Biochemist: A cysteine lies midway along a short strand at this site on protein GUCD1 isoform X1, from Planococcus citri. Its partner here is a 76-residue minibinder.

The target sequence: MQQVLAEENEEDSDYSTVPIVCITIPLRLTIQQNNWDCGISCIAMVLSDDKLAYFNKHKEDIITEEGIEFNTWTIDLAYLLKKFDLKFKYYTSTIGICPIYYQHRYYNSLLPNDETRVNKKFENAKRNGISIVVKILHISKLIHHLSDCGPIIVLTNANLLTCDVCNKKGDSVSSVTLPYQGHYVVIVGYSFLTNDILYKNPSGNHDVCRMSFTQFDSARHSFGTDDDVILIF

The starting binder: MRLFREGERGFHVQIDADYENRRYPRVADVVVLAPDDSDEARERAKRVALEFARRINPGFRPEDVRRIEARAVRRR

Here is the predicted structure of the unmutated complex.
Amino acid sequence: MQQVLAEENEEDSDYSTVPIVCITIPLRLTIQQNNWDCGISCIAMVLSDDKLAYFNKHKEDIITEEGIEFNTWTIDLAYLLKKFDLKFKYYTSTIGICPIYYQHRYYNSLLPNDETRVNKKFENAKRNGISIVVKILHISKLIHHLSDCGPIIVLTNANLLTCDVCNKKGDSVSSVTLPYQGHYVVIVGYSFLTNDILYKNPSGNHDVCRMSFTQFDSARHSFGTDDDVILIF
Amino acid sequence: MRLFREGERGFHVQIDADYENRRYPRVADVVVLAPDDSDEARERAKRVALEFARRINPGFRPEDVRRIEARAVRRR
Repeated sequence: MQQVLAEENEEDSDYSTVPIVCITIPLRLTIQQNNWDCGISCIAMVLSDDKLAYFNKHKEDIITEEGIEFNTWTIDLAYLLKKFDLKFKYYTSTIGICPIYYQHRYYNSLLPNDETRVNKKFENAKRNGISIVVKILHISKLIHHLSDCGPIIVLTNANLLTCDVCNKKGDSVSSVTLPYQGHYVVIVGYSFLTNDILYKNPSGNHDVCRMSFTQFDSARHSFGTDDDVILIF
Repeated sequence: MRLFREGERGFHVQIDADYENRRYPRVADVVVLAPDDSDEARERAKRVALEFARRINPGFRPEDVRRIEARAVRRR
């Protein structure tokens, strides 16, 4: 965080030294149509108006071309972003599908339909101009990106997701035994007034949801998320 | 992380712009720290918010601005 506040290449009369302590990146909320397409809604939220209009007009064909039927993986979102020529970086802790997921009840129900598609997309990502970085990003890097570049698509465990605006309470420490439920949201800002992350939730009831920095890290670092983030530039 | 400390002041700056057939005009919604509520501090905060808008919205140019509003705020 200090580099955001201190790192400046000053010219006389430059005003870049004044820190921005609260940010909300203006995005229009898109509510998901089905329980499986929250990631698609996140794509819609980060597209410019012209690209969004094209996406909405051709949505079924685009989704079918990507092989997406009843579940969306982060690599699918990367391919969609590339199709629309957006600048992004995909960070994950795991390339491909971790074998231990075959034994988890959430993934066991998904993998028979998705495994071939997901593995092939990872294998072909570089040839398709998709850069995937194996790295777990610290929250300070996410905050820096929000202040300098743009929004972030983040995979979370929905069971750990909270919202002070919606009065949604996440599960407690005992929730470490609860099932994983993958859910994508778009991070649109932060506030150092309240130590909150601001996000757009495709399944939410409010335009902007808020959760503490601690709850955010808990939700995105859950078993099952592979710590997936996509930084949008 | 740097917190917005008790007694510190700032401006909530909102910028609306019209470019590239945008339907959603907001290009910046930020709080910028300021030493006081002077006209000079307000104008400096607007310039900081404008630069943020330019970074976040690659097609945005200063002539696209329709409205800039800065409202004084304090640490709650």

How does the binder meet that cysteine?

Structural biologist: Its second strand pairs with the target strand containing C22, while its first helix lies against the target's I20 and the helical stretch around S147. All the structures and outcomes here are computed, so they are plausible but untested predictions.

Biochemist: In the first step, does R23Y+V32S bind more strongly than the starting design?

Structural biologist: No, predicted binding weakens. The binder's loop residue R23 has a backbone hydrogen bond to the target's D49, and its strand residue V32 grazes the target's P19 and I20. The variant has no reliable placement, so I can't describe new contacts or say which mutation is responsible. The starting design remains the running best.

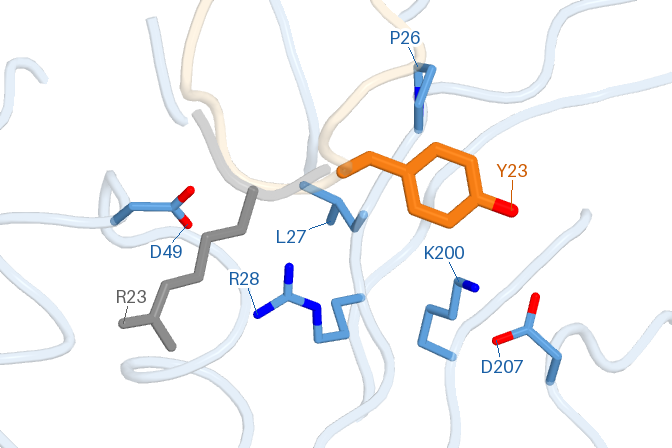
R23Y overlaid on the earlier pose near the target's P26, R28 and D49, with the old side chain gray, the new one orange and target residues blue. Throughout, dashed lines are the polar contacts of just the one model drawn; the description keeps to bonds found in a majority of the models.

Biochemist: Does V31G show enhanced affinity over the running best?

Structural biologist: No, predicted affinity is comparable, so valine stays. The binder's V31 rests against the target's V21 and C22 and hydrogen-bonds to them, backbone to backbone. Glycine loses the packing but keeps the bonds, while some loop contacts shift elsewhere. That suggests the backbone matters more here than the side chain.

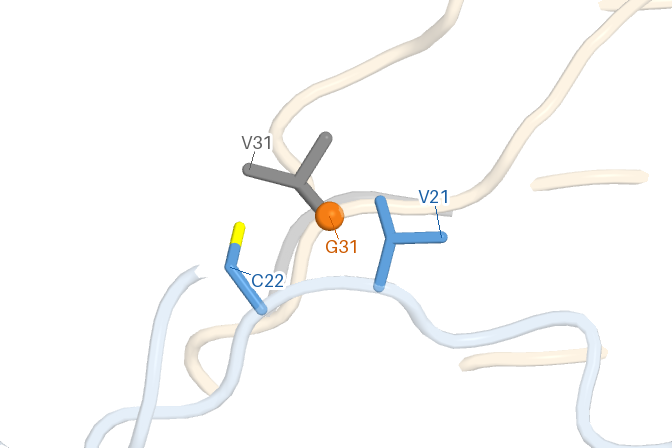
V31G beside the target's V21 and C22.

Biochemist: Imagine a binder that differs only by R55Q. How would it compare?

Structural biologist: Its predicted affinity is lower, and arginine stays. From the first helix, the binder's R55 forms a salt bridge with the target's D148 and a hydrogen bond to the backbone of S147. The glutamine variant finds no dependable pose. Glutamine can donate hydrogen bonds, but it is shorter and uncharged, which may account for the loss.

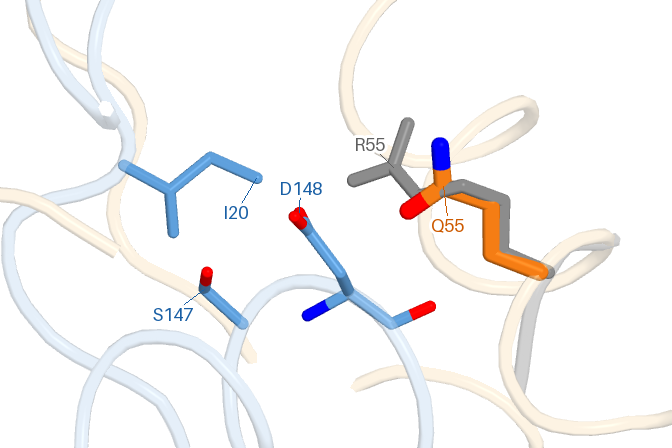
R55Q overlaid on the earlier pose, with the target's I20, S147 and D148.

Biochemist: Does R47D weaken or strengthen binding?

Structural biologist: It strengthens predicted binding, and the variant becomes the running best. Neither arginine nor aspartate at this position in the binder's first helix makes a lasting contact with the target. The charge reversal might act indirectly, but the contacts don't explain the gain.

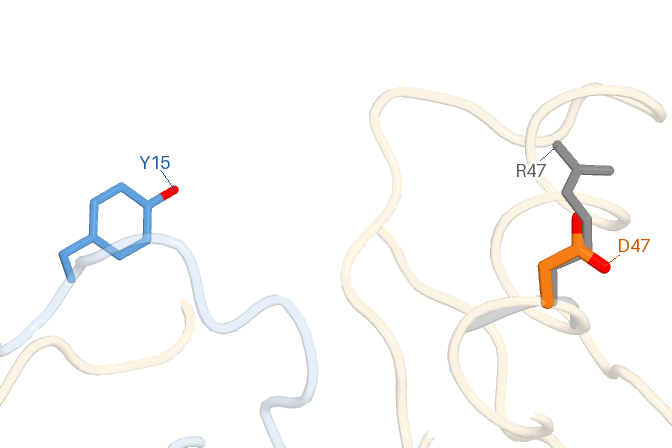
R47D, shown with the target's Y15.

Biochemist: Rank E51R against the running best. Which binds more strongly?

Structural biologist: Neither; they look equivalent in the model. The binder's E51, on the same helix, has no persistent target contact. Arginine there lies against the target's Y15, and the binder's R75 gains a hydrogen bond to the backbone of the target's L193. These additions bring no clear benefit, so E51 stays.

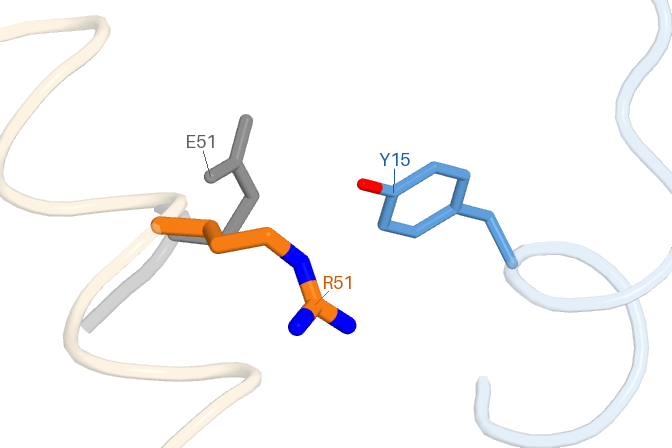
E51R and the target's Y15.

Biochemist: Does V30A bring about stronger binding?

Structural biologist: No, predicted binding weakens sharply, and valine is kept. The binder's V30 sits on the pairing strand, nestled against the target's I20 and I23. With alanine, the model cannot place the binder with confidence. A lone methyl group probably leaves that hydrophobic patch underfilled. Trimming a valine is thus much more costly here than at neighboring position 31.

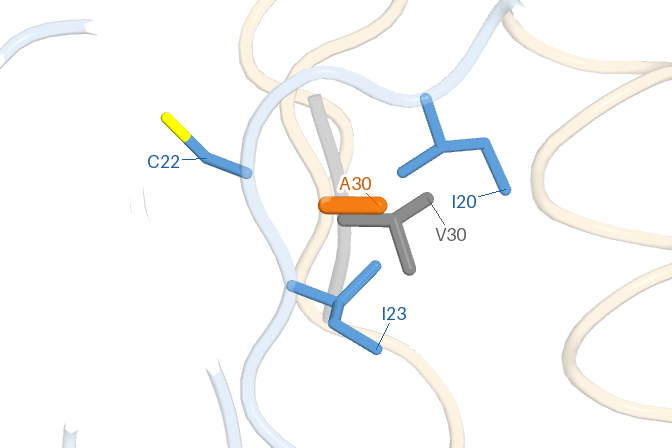
V30A beside the target's I20, C22 and I23.

Biochemist: Does R55Y show enhanced affinity?

Structural biologist: No, predicted affinity is greatly diminished, so R55 stays. In the current model, the binder's arginine hydrogen-bonds to the backbone of the target's D148, whereas the tyrosine variant has no trustworthy pose. Tyrosine offers size and a hydroxyl, but like glutamine it lacks the positive tip that seems to suit this acidic spot.

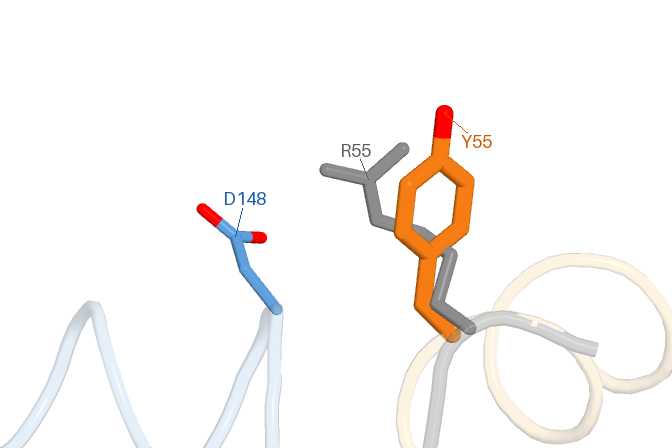
R55Y overlaid on the earlier pose beside the target's D148.

Biochemist: Suppose the running best changes only by R23Q+Y24D. What happens to affinity?

Structural biologist: It is predicted to be much higher, and both mutations are carried forward. Beforehand, the binder's R23 touches the target's V46 and hydrogen-bonds to the backbone of F233, while the binder's Y24 lies against the target's I25, L27 and P151. Afterward, Q23 only brushes the target's R28 and D49, and D24 only brushes its P26.

The loop touches less, so added contact cannot be the reason. Removing a positive charge and adding a negative one may suit the neighborhood of the target's R28, but this step cannot divide the credit between the mutations.

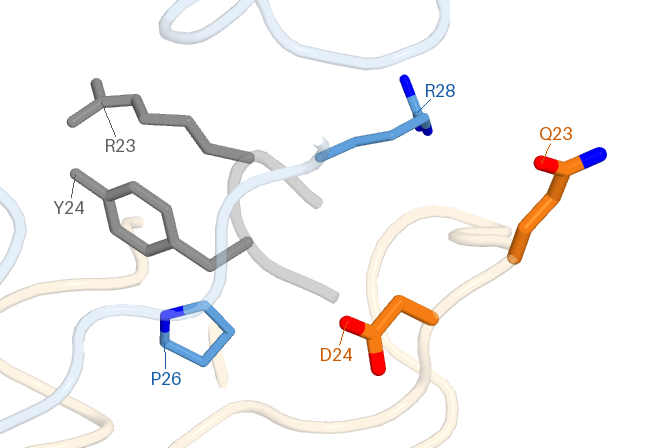
R23Q+Y24D near the target's P26 and R28, with the old binder overlaid on the new pose.

Biochemist: Does R2H weaken or strengthen binding?

Structural biologist: It weakens predicted binding and is dropped. Near the binder's N-terminus, R2 skims the target's V21 and F192, and histidine skims P19 and F192 instead. The binder's V32 gains contact with the target's V18, while the binder's L33 loses its packing against the target's V21. These small shifts offer no clear explanation.

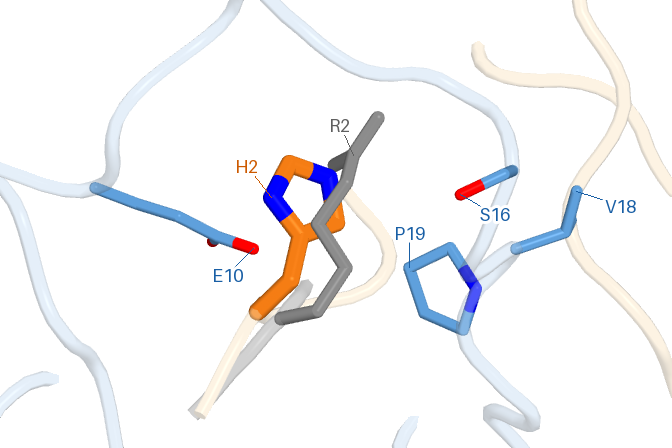
R2H with the target's E10, S16, V18 and P19.

Biochemist: Which binds more strongly, I56F or the running best?

Structural biologist: The running best, by a wide predicted margin, so isoleucine stays. The binder's helix residue I56 fits against the target's I25 and C149. Phenylalanine keeps those partners and also reaches S147, D148 and G150. However, the binder's V30 loses the target's I23, and the binder's F52 loses the target's S147. I infer that the ring is too bulky and displaces its neighbors.

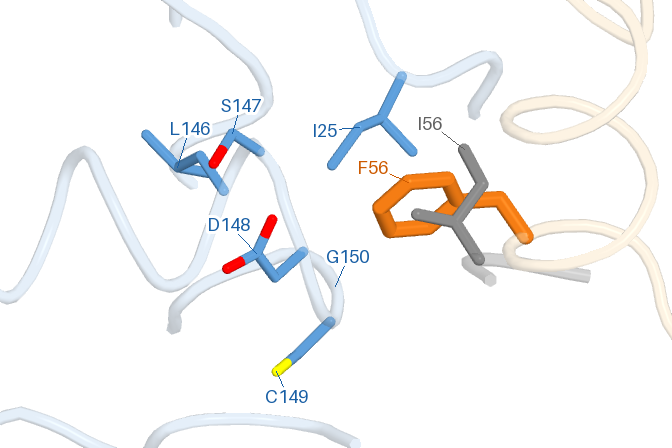
I56F beside the target's I25 and the stretch from L146 to G150.

Biochemist: Does D29M bring about stronger binding?

Structural biologist: No, modelled binding weakens, and aspartate is retained. The binder's D29 pairs its backbone with the target's T24 and also rests against it. Methionine preserves both interactions and adds contact with the target's P26, so the contacts don't reveal why it fares worse.

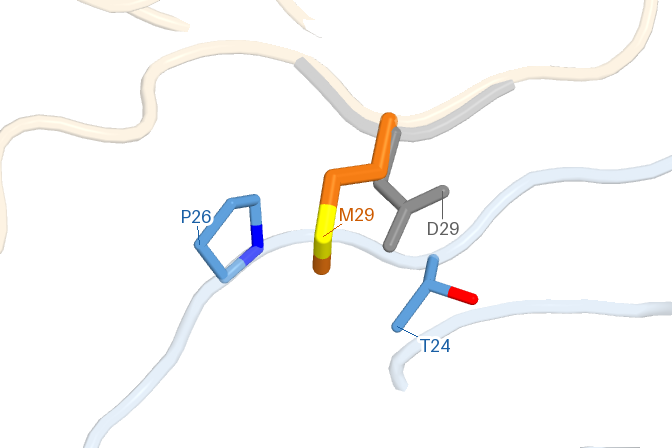
D29M with the target's T24 and P26.

Biochemist: Does R75M show enhanced affinity?

Structural biologist: Yes, predicted affinity is enhanced, making this the running best. Near the binder's C-terminus, R75 by now has only glancing contact with the target's F192 and L193. Methionine settles against L193, and the binder's F4 gains the target's F192, although the binder's L33 loses its packing against the target's V21. An uncharged, oily side chain plausibly suits this hydrophobic surface better.

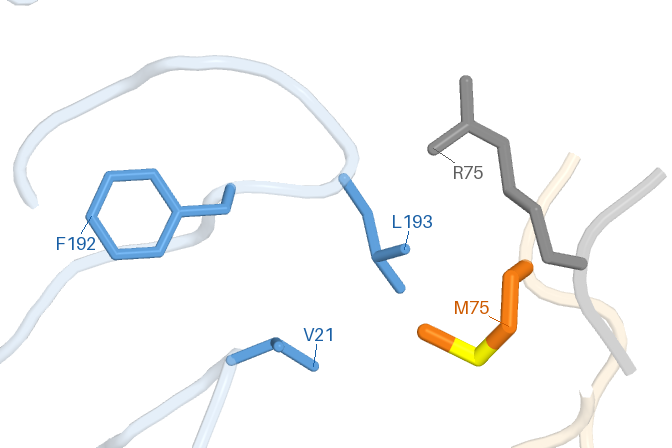
R75M near the target's V21, F192 and L193.

Biochemist: Imagine adding E51R+F52I. How would affinity compare?

Structural biologist: It is predicted to be lower, so neither mutation is kept. The binder's E51 grazes the target's Y15, and arginine has no stable contact. The binder's F52 spans the target's I20, I23 and S147, while isoleucine reaches only I20. Along the helix, V48 loses the target's I20, R55 loses its bond to the target's S147, and I56 loses the target's C149, despite some gains outside the helix.

Since E51R alone makes little difference in an earlier design, I suspect the missing ring, but F52I is not tested by itself.

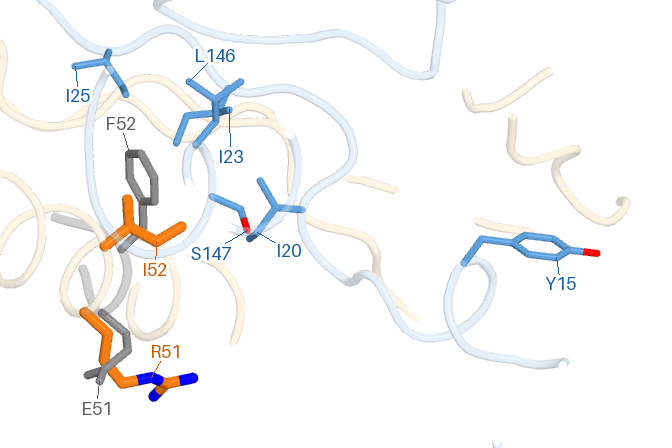
E51R+F52I with the target's Y15, I20, I23 and S147.

Biochemist: Does M75I weaken or strengthen binding?

Structural biologist: Neither; predicted binding holds steady, and methionine stays. Both side chains lie against the target's L193, and with isoleucine the binder's L33 regains the target's V21. Hydrophobic character seems to matter more here than exact shape.

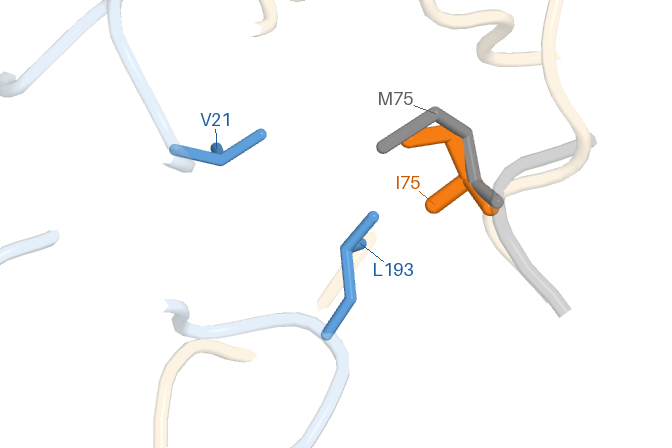
M75I beside the target's V21 and L193.

Biochemist: Rank Q23R+E51R against the running best.

Structural biologist: The running best is predicted to bind more strongly and is kept. In it, the binder's Q23 hydrogen-bonds to the target's R28 and, through its backbone, to D49. Arginine gives up those bonds and puts a positive charge close to R28. At binder position 51, the light touch on the target's Y15 disappears. Repulsion at position 23 is a reasonable inference, though the paired mutation prevents a firm attribution.

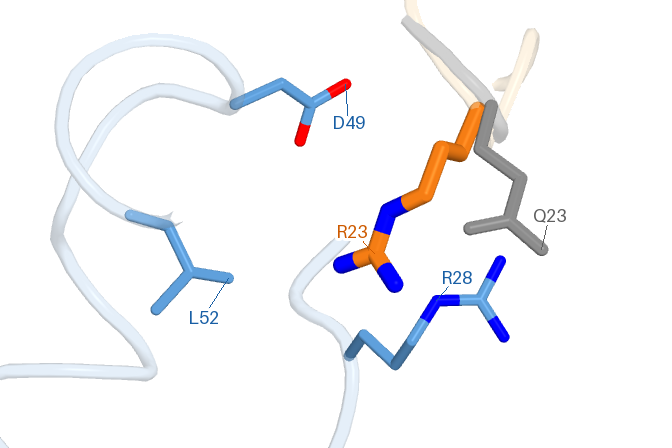
Q23R near the target's R28, D49 and L52.

Biochemist: Does R55V bring about stronger binding?

Structural biologist: No, predicted binding is far weaker, and arginine remains. The binder's R55 here lies against the target's Y15 and D148, bonds to the backbone of S147 and forms the salt bridge with D148. The valine variant has no convincing pose. Short and nonpolar, valine can supply neither polar interaction, which fits the idea that this position needs reach and positive charge.

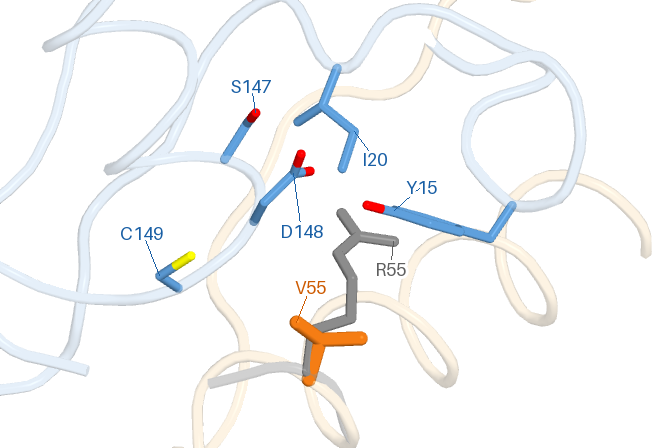
R55V overlaid on the earlier pose, with the target's Y15, S147, D148 and C149.

Biochemist: Does D29K show enhanced affinity?

Structural biologist: No, predicted affinity is diminished, so D29 stays. Lysine keeps the same backbone pairing and packing with the target's T24. Both lysine and methionine are longer than aspartate and lack its negative charge. Either difference might matter, but the contacts leave the cause open.

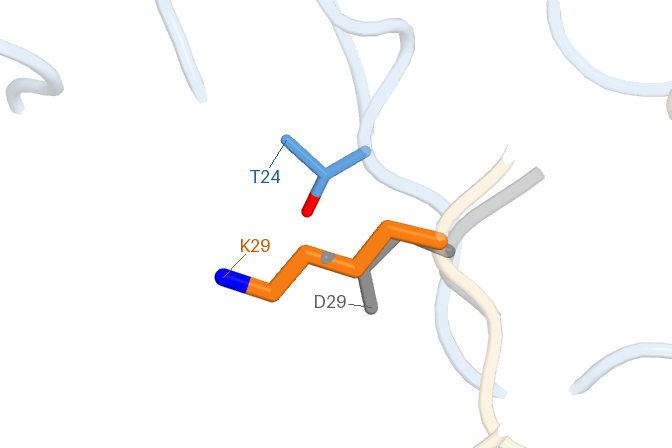
D29K beside the target's T24.

Biochemist: Which design comes out best overall?

Structural biologist: The one carrying R23Q+Y24D+R47D+R75M. It is predicted to bind far better than the start, with a confidently modelled interface.

Its sequence is: MRLFREGERGFHVQIDADYENRQDPRVADVVVLAPDDSDEARERAKDVALEFARRINPGFRPEDVRRIEARAVRMR

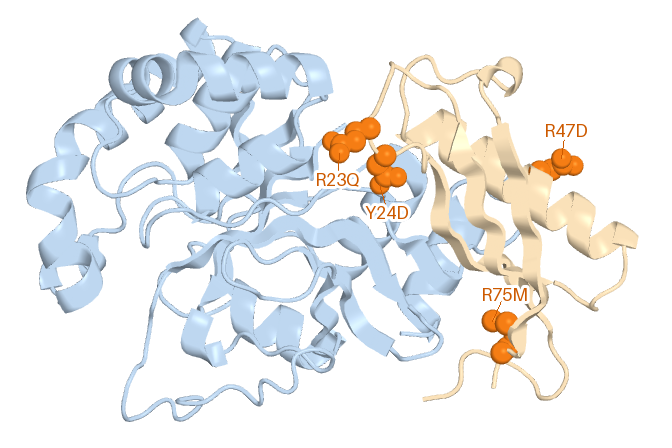
The whole final complex, with the target pale blue, the binder pale orange and side chains that differ from the start as orange spheres.

Biochemist: So what does this target want from a binder?

Structural biologist: The predictions favor a strand whose backbone, at binder positions 29, 31 and 33, pairs with the target between P19 and T24. Beside it, they favor closely fitted hydrophobic side chains: the binder's V30 and probably F52 against the target's I20 and I23, and the binder's I56 against the target's I25 and C149. Position 55 prefers arginine, facing the target's S147 and D148. Position 75 prefers methionine or isoleucine against the target's L193, on the patch that the binder's F4 also covers.

They also favor the binder's Q23 and D24 as a pair near the target's R28 and, for unclear reasons, its R2, D29 and D47. They disfavor shrinking binder position 30, enlarging 56, putting a neutral residue at 55 and, less certainly, placing positive charge next to the target's R28. Extra contacts alone are a poor guide to predicted affinity at this site.